The target was 2-amino-4-hydroxy-6-hydroxymethyldihydropteridine diphosphokinase, a bacterial enzyme of folate synthesis. Its site spanned loops, strands and helices, and mixed aromatic side chains with many charged ones. The binder was a helical miniprotein of 89 residues. All structures and binding outcomes described here were predicted computationally, and none was measured in an assay.

Target sequence: MNRVVVGIGSNTADRDKRMAAAVDYFSASFSDVVVSSIYETLEWSGRYAPYLNCVAEGLTYRPIEEITDELKQYEIDNGRTPEMKLTGAVTIDMDIVLWNDEVIRPVDMEREYFRRGYDQLNGSSR

Starting binder sequence: SRAADEAMDLAVELFDFVYDAFDNDGQVDIATLIDNLYILKGLLEQVSEEFAEQAADDIDFLEEEGSLSEQEGKGLLAFFGDIYSGLSQ

The two are predicted to dock like this:
Amino acid sequence: MNRVVVGIGSNTADRDKRMAAAVDYFSASFSDVVVSSIYETLEWSGRYAPYLNCVAEGLTYRPIEEITDELKQYEIDNGRTPEMKLTGAVTIDMDIVLWNDEVIRPVDMEREYFRRGYDQLNGSSR
Amino acid sequence: SRAADEAMDLAVELFDFVYDAFDNDGQVDIATLIDNLYILKGLLEQVSEEFAEQAADDIDFLEEEGSLSEQEGKGLLAFFGDIYSGLSQ
């Protein structure tokens, strides 16, 4: 069993719906799922729409390469378009930050938009 | 103008630089990004005070943080897109 920790984010007008759907997708795709609260963070430059973020943790027997591909496909299937890159719009992102005990995205591990959710999971891992 | 055309060209190059860095390597060369943002800022100072100030703010963020997350990178991509759109009109 592999432990996967994913950062989830959306800054579009329908971000509430996008976040809820992504959490449902994650919860159906992994076992023993725990999800942080959903919270708002400002986009760092202040020029673009604020995010909703959360952190989700689950278990899988599948390899990281398969999970990476599935999460990328979910983003594509759920509104990710080339035009949105030019506007700073993120319909939904789901990025692997930890795999087992390995930090896959060390920069994200240091950012408040991830830490706020991740620390909730660590603090409530009882 | 020539400065506007050069700023647009550099914005496109930086867009591709950041996009490809995250798509291929998962992280961006911060020193190279900052160096090119200083060049972009210099061009923007000739054509748009607003864009030049935004570039200066982005340089300050990157110098303070020393790194760029993938989510933060999407804000830079949007900035480069805004420069291209804004100067092509």

Each design was made from the baseline, the best binder up to that point, and compared with it. All changes were in the binder.

## Design 1: position 32

The first change was threonine 32 to lysine, at a position in helix 2 with no steady target contact. The ranking was essentially unchanged, and the baseline was kept. Lysine found no lasting partner either, which probably explains why the added charge mattered little.

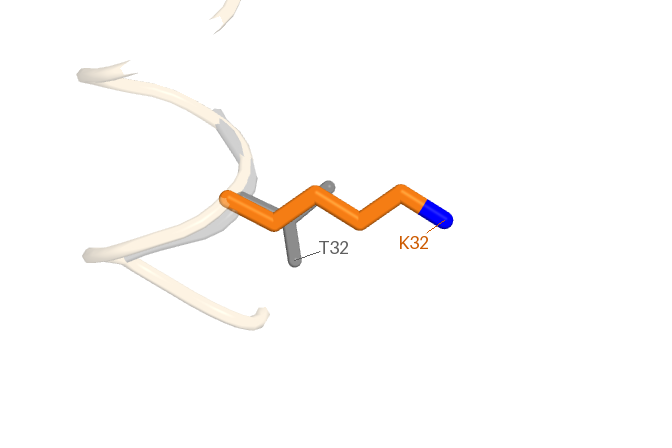
Threonine 32 to lysine, with the old side chain gray and the new one orange; target residues, blue in close-ups, are too distant to appear here. Here and below, any dashes link polar atoms that lie close in one sampled model; the description keeps to bonds found in a majority of the models.

## Design 2: position 72

Glutamate 72 to arginine altered a helix 4 residue that lay against the target's Trp44 and Arg111, with a backbone hydrogen bond to the first and a salt bridge to the second. The design ranked far worse and was dropped. It could not be placed reliably on the target, plausibly because attraction to Arg111 had become repulsion.

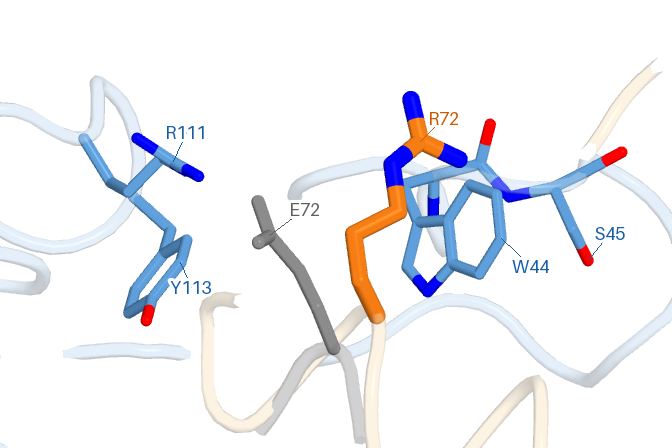
Glutamate 72 to arginine, overlaid on the earlier pose, with target Trp44, Ser45, Arg111 and Tyr113.

## Design 3: positions 19 and 77

Tyrosine 19 to aspartate was combined with leucine 77 to threonine. The tyrosine, in helix 1, rested on the target's Lys85, which the leucine, in helix 4, only grazed. The pair was predicted to stabilize the complex and entered the baseline. Asp19 kept the contact and added a salt bridge to Lys85, while Thr77 remained peripheral. Charge pairing was a likely contributor, although neither change was tested alone.

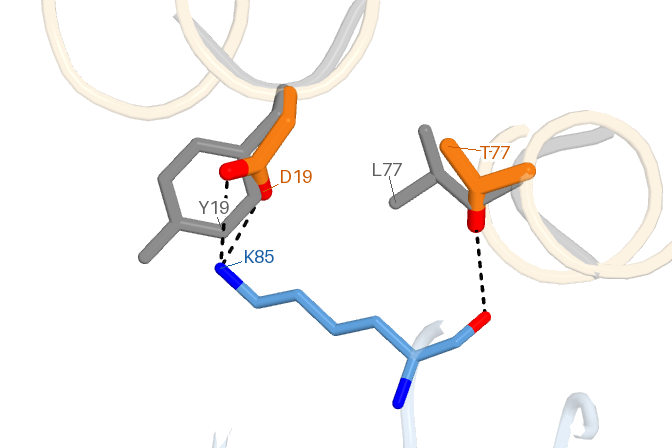
Tyrosine 19 to aspartate and leucine 77 to threonine, beside target Lys85.

## Design 4: position 76

Leucine 76 to aspartate replaced a helix 4 side chain that packed against the target's Trp44. This was computed to be strongly unfavorable and was not kept. Aspartate scarcely reached the tryptophan, suggesting that a short, charged group was a poor substitute for hydrocarbon beside the indole ring.

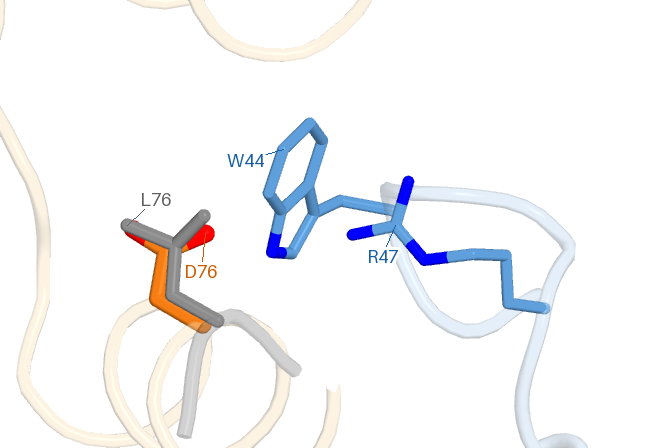
Leucine 76 to aspartate, with target Trp44 and Arg47.

## Design 5: position 15

In helix 1, phenylalanine 15 to tyrosine added a hydroxyl to a ring that touched the target's Lys85 and Leu86. The design ranked worse and was set aside. Tyr15 hydrogen-bonded to the backbone of Lys85 but left Leu86, and the binder's Asp19 lost its salt bridge. Accommodating the hydroxyl may have cost more than the new bond returned.

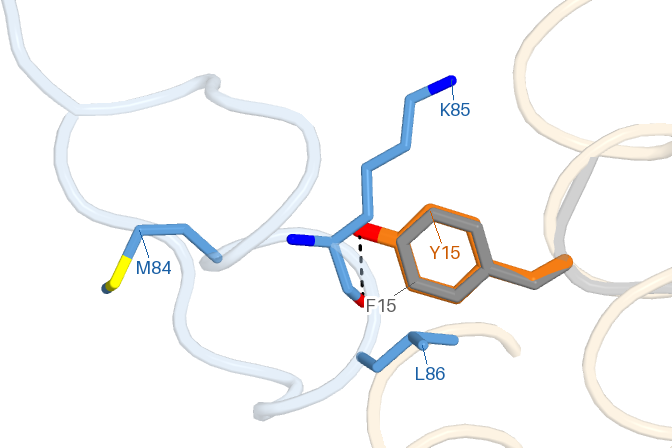
Phenylalanine 15 to tyrosine, with the old binder overlaid on the new pose, near target Met84, Lys85 and Leu86.

## Design 6: position 81

Glycine 81 to valine introduced a side chain where helix 4 only brushed the target's Leu86. The computed effect was neutral, so glycine stayed. Valine did pack against Leu86, but any gain may have been offset by its modest helix propensity.

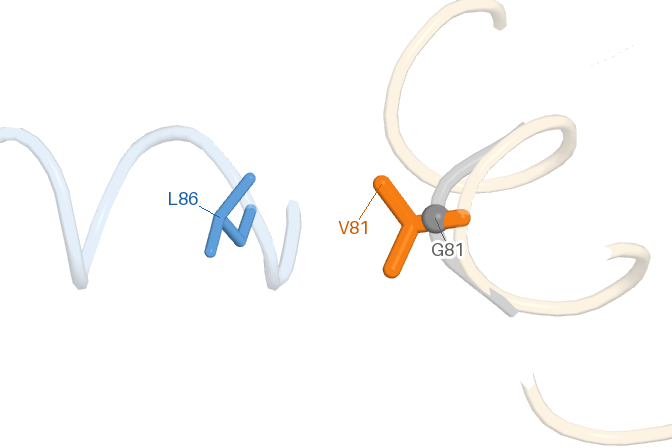
Glycine 81 to valine, next to target Leu86.

## Design 7: position 72

Glutamate 72 to leucine removed the acid paired with the target's Arg111, beside Trp44. It was predicted to destabilize the complex severely and was discarded. Leucine touched both residues and also the target's Tyr113, but the salt bridge was gone, as were the hydrogen bonds from the binder's Ser67 to Arg111. Extra nonpolar contact apparently could not replace this polar network.

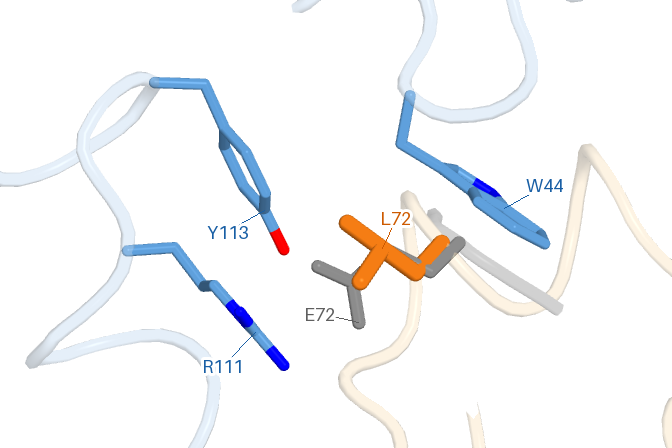
Glutamate 72 to leucine, among target Trp44, Arg111 and Tyr113.

## Design 8: positions 65 and 79

This design joined glutamate 65 to aspartate with phenylalanine 79 to methionine. The glutamate, in helix 3, formed a salt bridge with the target's Arg111; the phenylalanine, in helix 4, lay on the target's Arg47 and made a backbone hydrogen bond to Tyr48. Together they ranked worse, and neither was retained. Both polar interactions survived, but Met79 lost Arg47. Aromatic rings pack well against arginine, so that loss may have mattered, though the two changes were not separated.

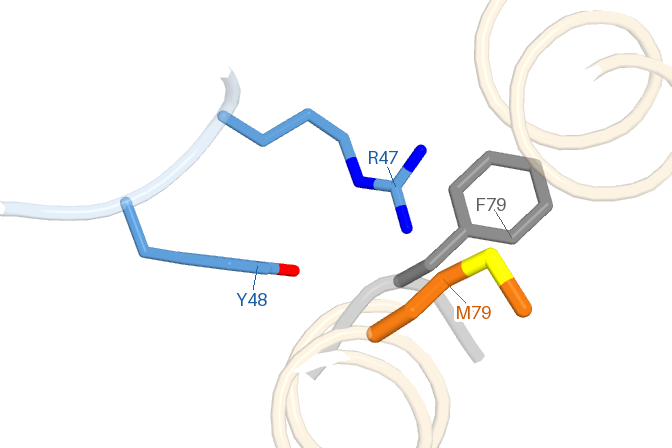
Phenylalanine 79 to methionine, with target Arg47 and Tyr48.

## Design 9: position 65

Glutamate 65 to glutamine neutralized one of the acids paired with the target's Arg111. The design ranked about level with the baseline, which was retained. Gln65 hardly contacted the arginine, so this salt bridge seemed dispensable, perhaps because the binder's Glu72 still supplied a countercharge.

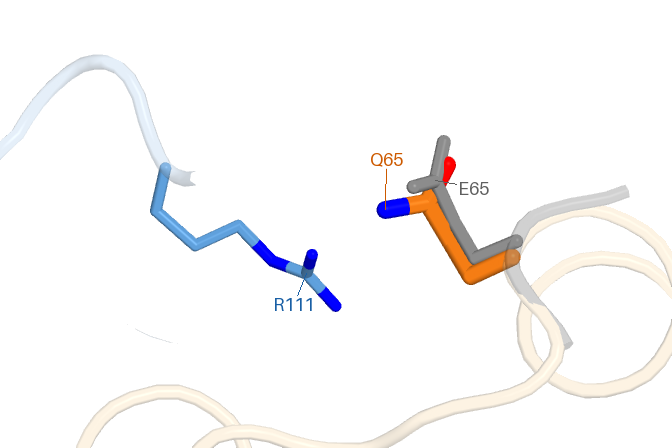
Glutamate 65 to glutamine, near target Arg111.

## Design 10: positions 54 and 72

Glutamine 54 to threonine accompanied glutamate 72 to arginine. Gln54, in helix 3, touched the target's Arg47, while Glu72 engaged its Trp44 and Arg111. The combination was computed to be highly unfavorable and was abandoned. Thr54 still reached Arg47, but Arg72 placed a positive charge beside Arg111. Since arginine alone had already ranked far worse, it was probably sufficient to explain the result.

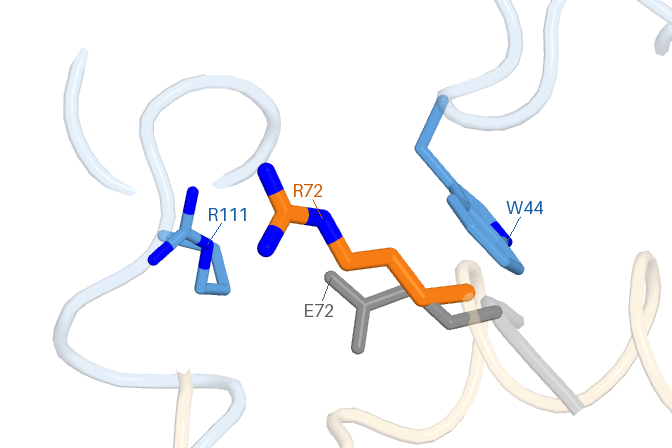
Glutamate 72 to arginine, with target Trp44 and Arg111.

## Design 11: positions 15 and 78

Phenylalanine 15 to valine was paired with alanine 78 to phenylalanine. Phe15 contacted the target's Lys85 and Leu86, and Ala78, in helix 4, sat against its Tyr48. The design ranked worse, leaving the baseline in place. Val15 only skimmed Lys85, whereas Phe78 touched the target's Tyr48, Gly88 and Ala89 and made a backbone hydrogen bond to Tyr48. Lost packing or added crowding could have been responsible; this design alone could not distinguish them.

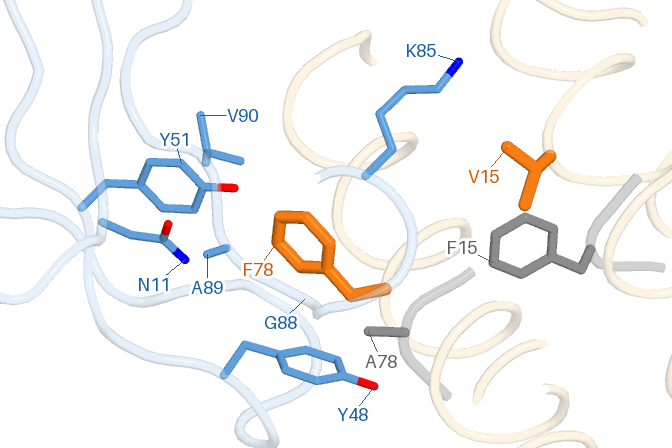
Alanine 78 to phenylalanine and phenylalanine 15 to valine, with target residues including Tyr48, Lys85, Gly88 and Ala89.

## Design 12: position 67

Serine 67 to isoleucine fell in the loop before helix 4. The serine touched the target's Val107 and hydrogen-bonded to Arg111 through both backbone and side chain. The design ranked much worse and was not pursued. No dependable binding pose emerged, possibly because isoleucine lacked the hydroxyl and was too bulky for the loop.

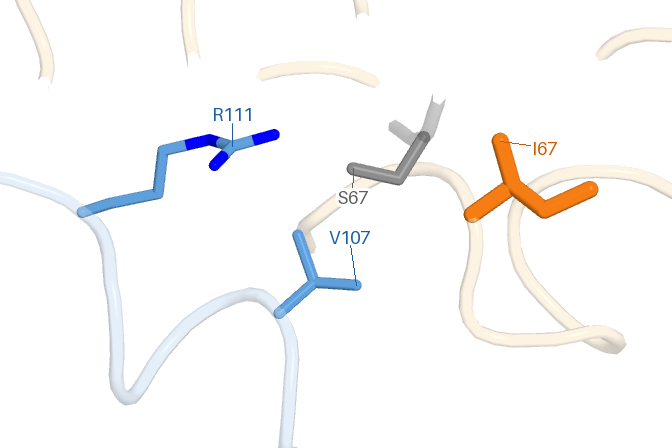
Serine 67 to isoleucine, with target Val107 and Arg111.

## Design 13: position 15

Phenylalanine 15 to valine was next made alone, shrinking the residue that met the target's Lys85 and Leu86. It left the ranking about the same and was not adopted. Valine kept the Leu86 contact that tyrosine had lost, suggesting that a small nonpolar group sufficed. This pointed to Phe78, alone or in combination, as the liability in design 11.

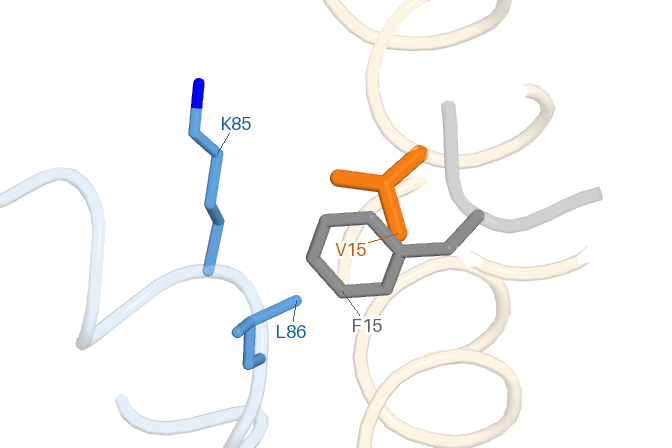
Phenylalanine 15 to valine, beside target Lys85 and Leu86.

## Design 14: positions 69 and 76

Serine 69 to valine was made together with leucine 76 to tyrosine. The loop serine touched the target's Val107 and hydrogen-bonded to its Tyr113, while the leucine packed on its Trp44. The pair was predicted to destabilize the complex greatly and was dropped. Val69 contacted the target's Val107, Asp108, Arg111 and Tyr113 but lost the hydrogen bond. Tyr76 still met Trp44, although the binder's Phe79 left the target's Arg47. Either the missing hydroxyl or the larger ring could have been costly.

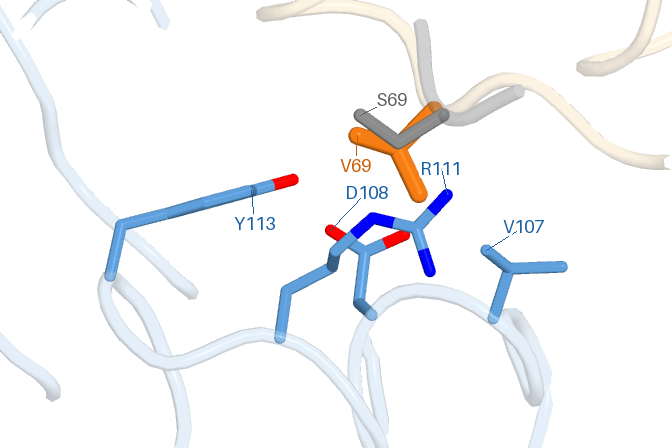
Serine 69 to valine, among target Val107, Asp108, Arg111 and Tyr113.

## Design 15: position 61

Phenylalanine 61 to lysine replaced a helix 3 ring lying against the target's Trp44. The change was computed to be favorable and was carried forward. Lysine contacted Trp44 and the neighboring Ser45. The binder's Leu62 and Leu68 now also packed on the tryptophan, and its Glu65 hydrogen-bonded to it, although Glu72 lost its backbone bond there. The slimmer, flexible chain may have let these neighbors close around the indole.

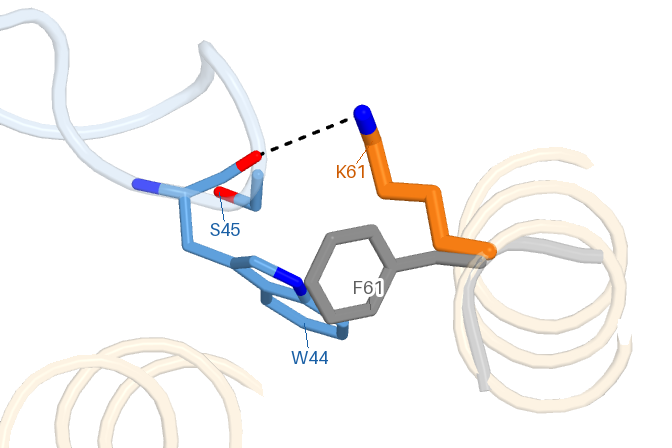
Phenylalanine 61 to lysine, with target Trp44 and Ser45.

## Design 16: positions 74 and 77

Two helix 4 changes were combined: lysine 74 to aspartate and threonine 77 to lysine. Lys74 touched the target's Val90 and formed a salt bridge with its Asp93, while Thr77 lay at the fringe of its Lys85. The design ranked far below the baseline and was discarded. Its placement on the target was uncertain. Both changes could have brought like charges together, Asp74 with Asp93 and Lys77 with Lys85, so neither could be singled out.

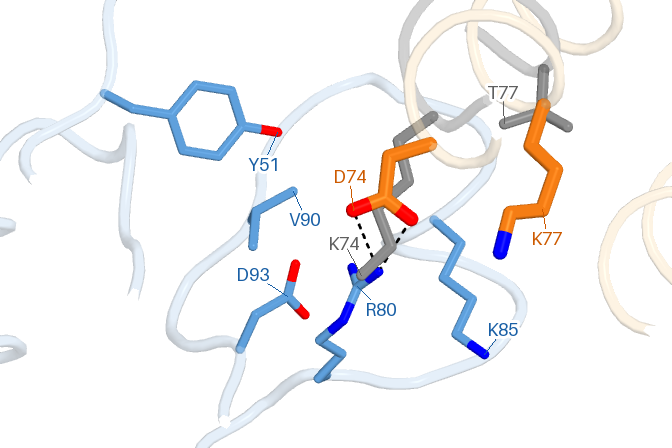
Lysine 74 to aspartate and threonine 77 to lysine, with target Tyr51, Arg80, Lys85, Val90 and Asp93.

## Design 17: position 71

Glutamine 71 to arginine lengthened a helix 4 residue that packed against the target's Tyr51 and Tyr113 and hydrogen-bonded to its Asn53. The design ranked better and became the baseline. Arginine kept the same partners, while the binder's Ala78 gained a backbone hydrogen bond with the target's Lys85. The contacts did not clearly explain the gain, though cation–π attraction to the tyrosines was plausible.

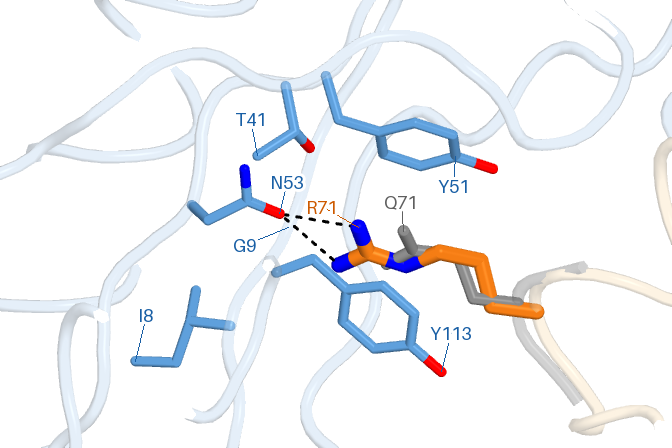
Glutamine 71 to arginine, with target residues including Tyr51, Asn53 and Tyr113.

## Design 18: position 72

Glutamate 72 to aspartate shortened the acid that contacted the target's Trp44 and Arg111. No appreciable change in stability was predicted, and glutamate was kept. Aspartate packed less against Arg111 but preserved the salt bridge. Alongside the arginine and leucine results, this suggested that charge mattered more than length here.

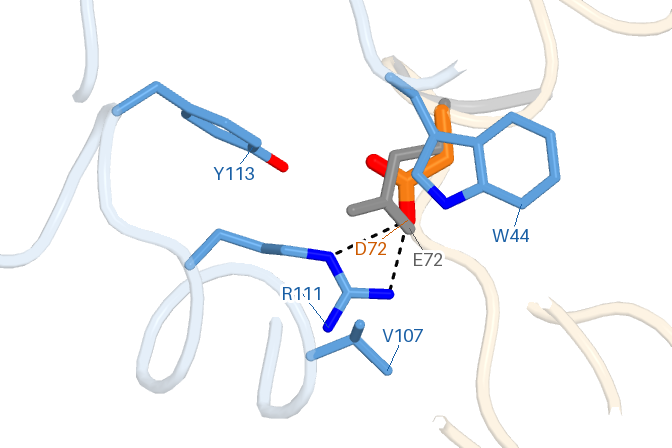
Glutamate 72 to aspartate, with target Trp44, Val107, Arg111 and Tyr113.

## Design 19: position 38

Tyrosine 38 to glutamate altered a helix 2 residue with no persistent target contact. It was computed to be very unfavorable and was not retained. The binder no longer had a well-defined position on the target. Interface contacts could not account for this; the tyrosine may have supported the binder's own fold.

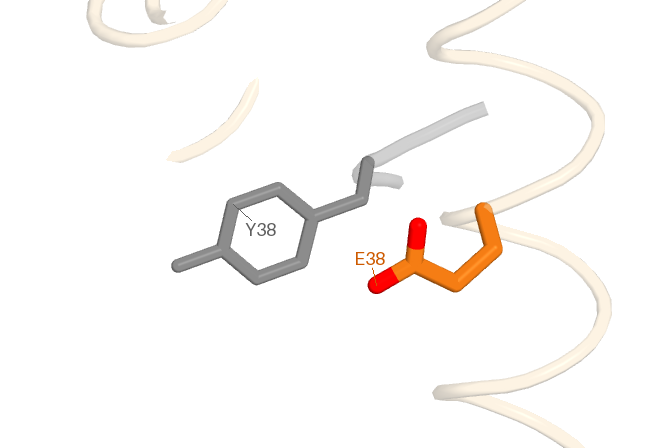
Tyrosine 38 to glutamate, overlaid on the earlier pose, with no target residue near enough to draw.

## What the predictions favored

Design 17 was the best overall, ranking far better than the start with a confidently predicted interface. It carried tyrosine 19 to aspartate, leucine 77 to threonine, phenylalanine 61 to lysine and glutamine 71 to arginine.

Final binder sequence: SRAADEAMDLAVELFDFVDDAFDNDGQVDIATLIDNLYILKGLLEQVSEEFAEQAADDIDKLEEEGSLSEREGKGLTAFFGDIYSGLSQ

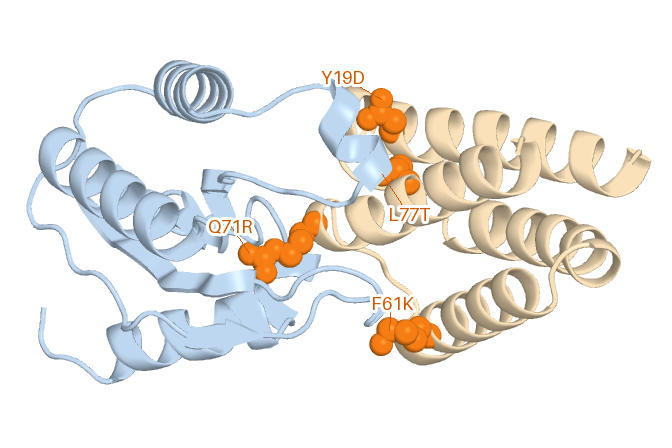
The final complex, with the target pale blue, the binder pale orange and side chains differing from the start shown as orange spheres.

Helices 3 and 4 and their connecting loop carried most of the modelled interface. At the target's Arg111, the predictions favored an acid at binder position 72 and serine at 67, while the acid at 65 seemed optional. Around the target's Trp44, they favored leucine over aspartate at 76 and lysine over phenylalanine at 61. Arginine was preferred to glutamine at 71, against the target's Tyr51 and Tyr113, and a nonpolar residue suited position 15, beside the target's Leu86.

Evidence from paired changes was less certain. It supported the binder's Asp19 and Thr77 near the target's Lys85, Lys74 opposite the target's Asp93, Ser69 bonded to the target's Tyr113, and Ala78 and Phe79 along the target's Arg47–Tyr48 loop. The predictions argued against facing the target with like charges, trading its polar partners for extra hydrophobic contact, or assuming that a binder residue away from the interface, such as Tyr38, was free to change.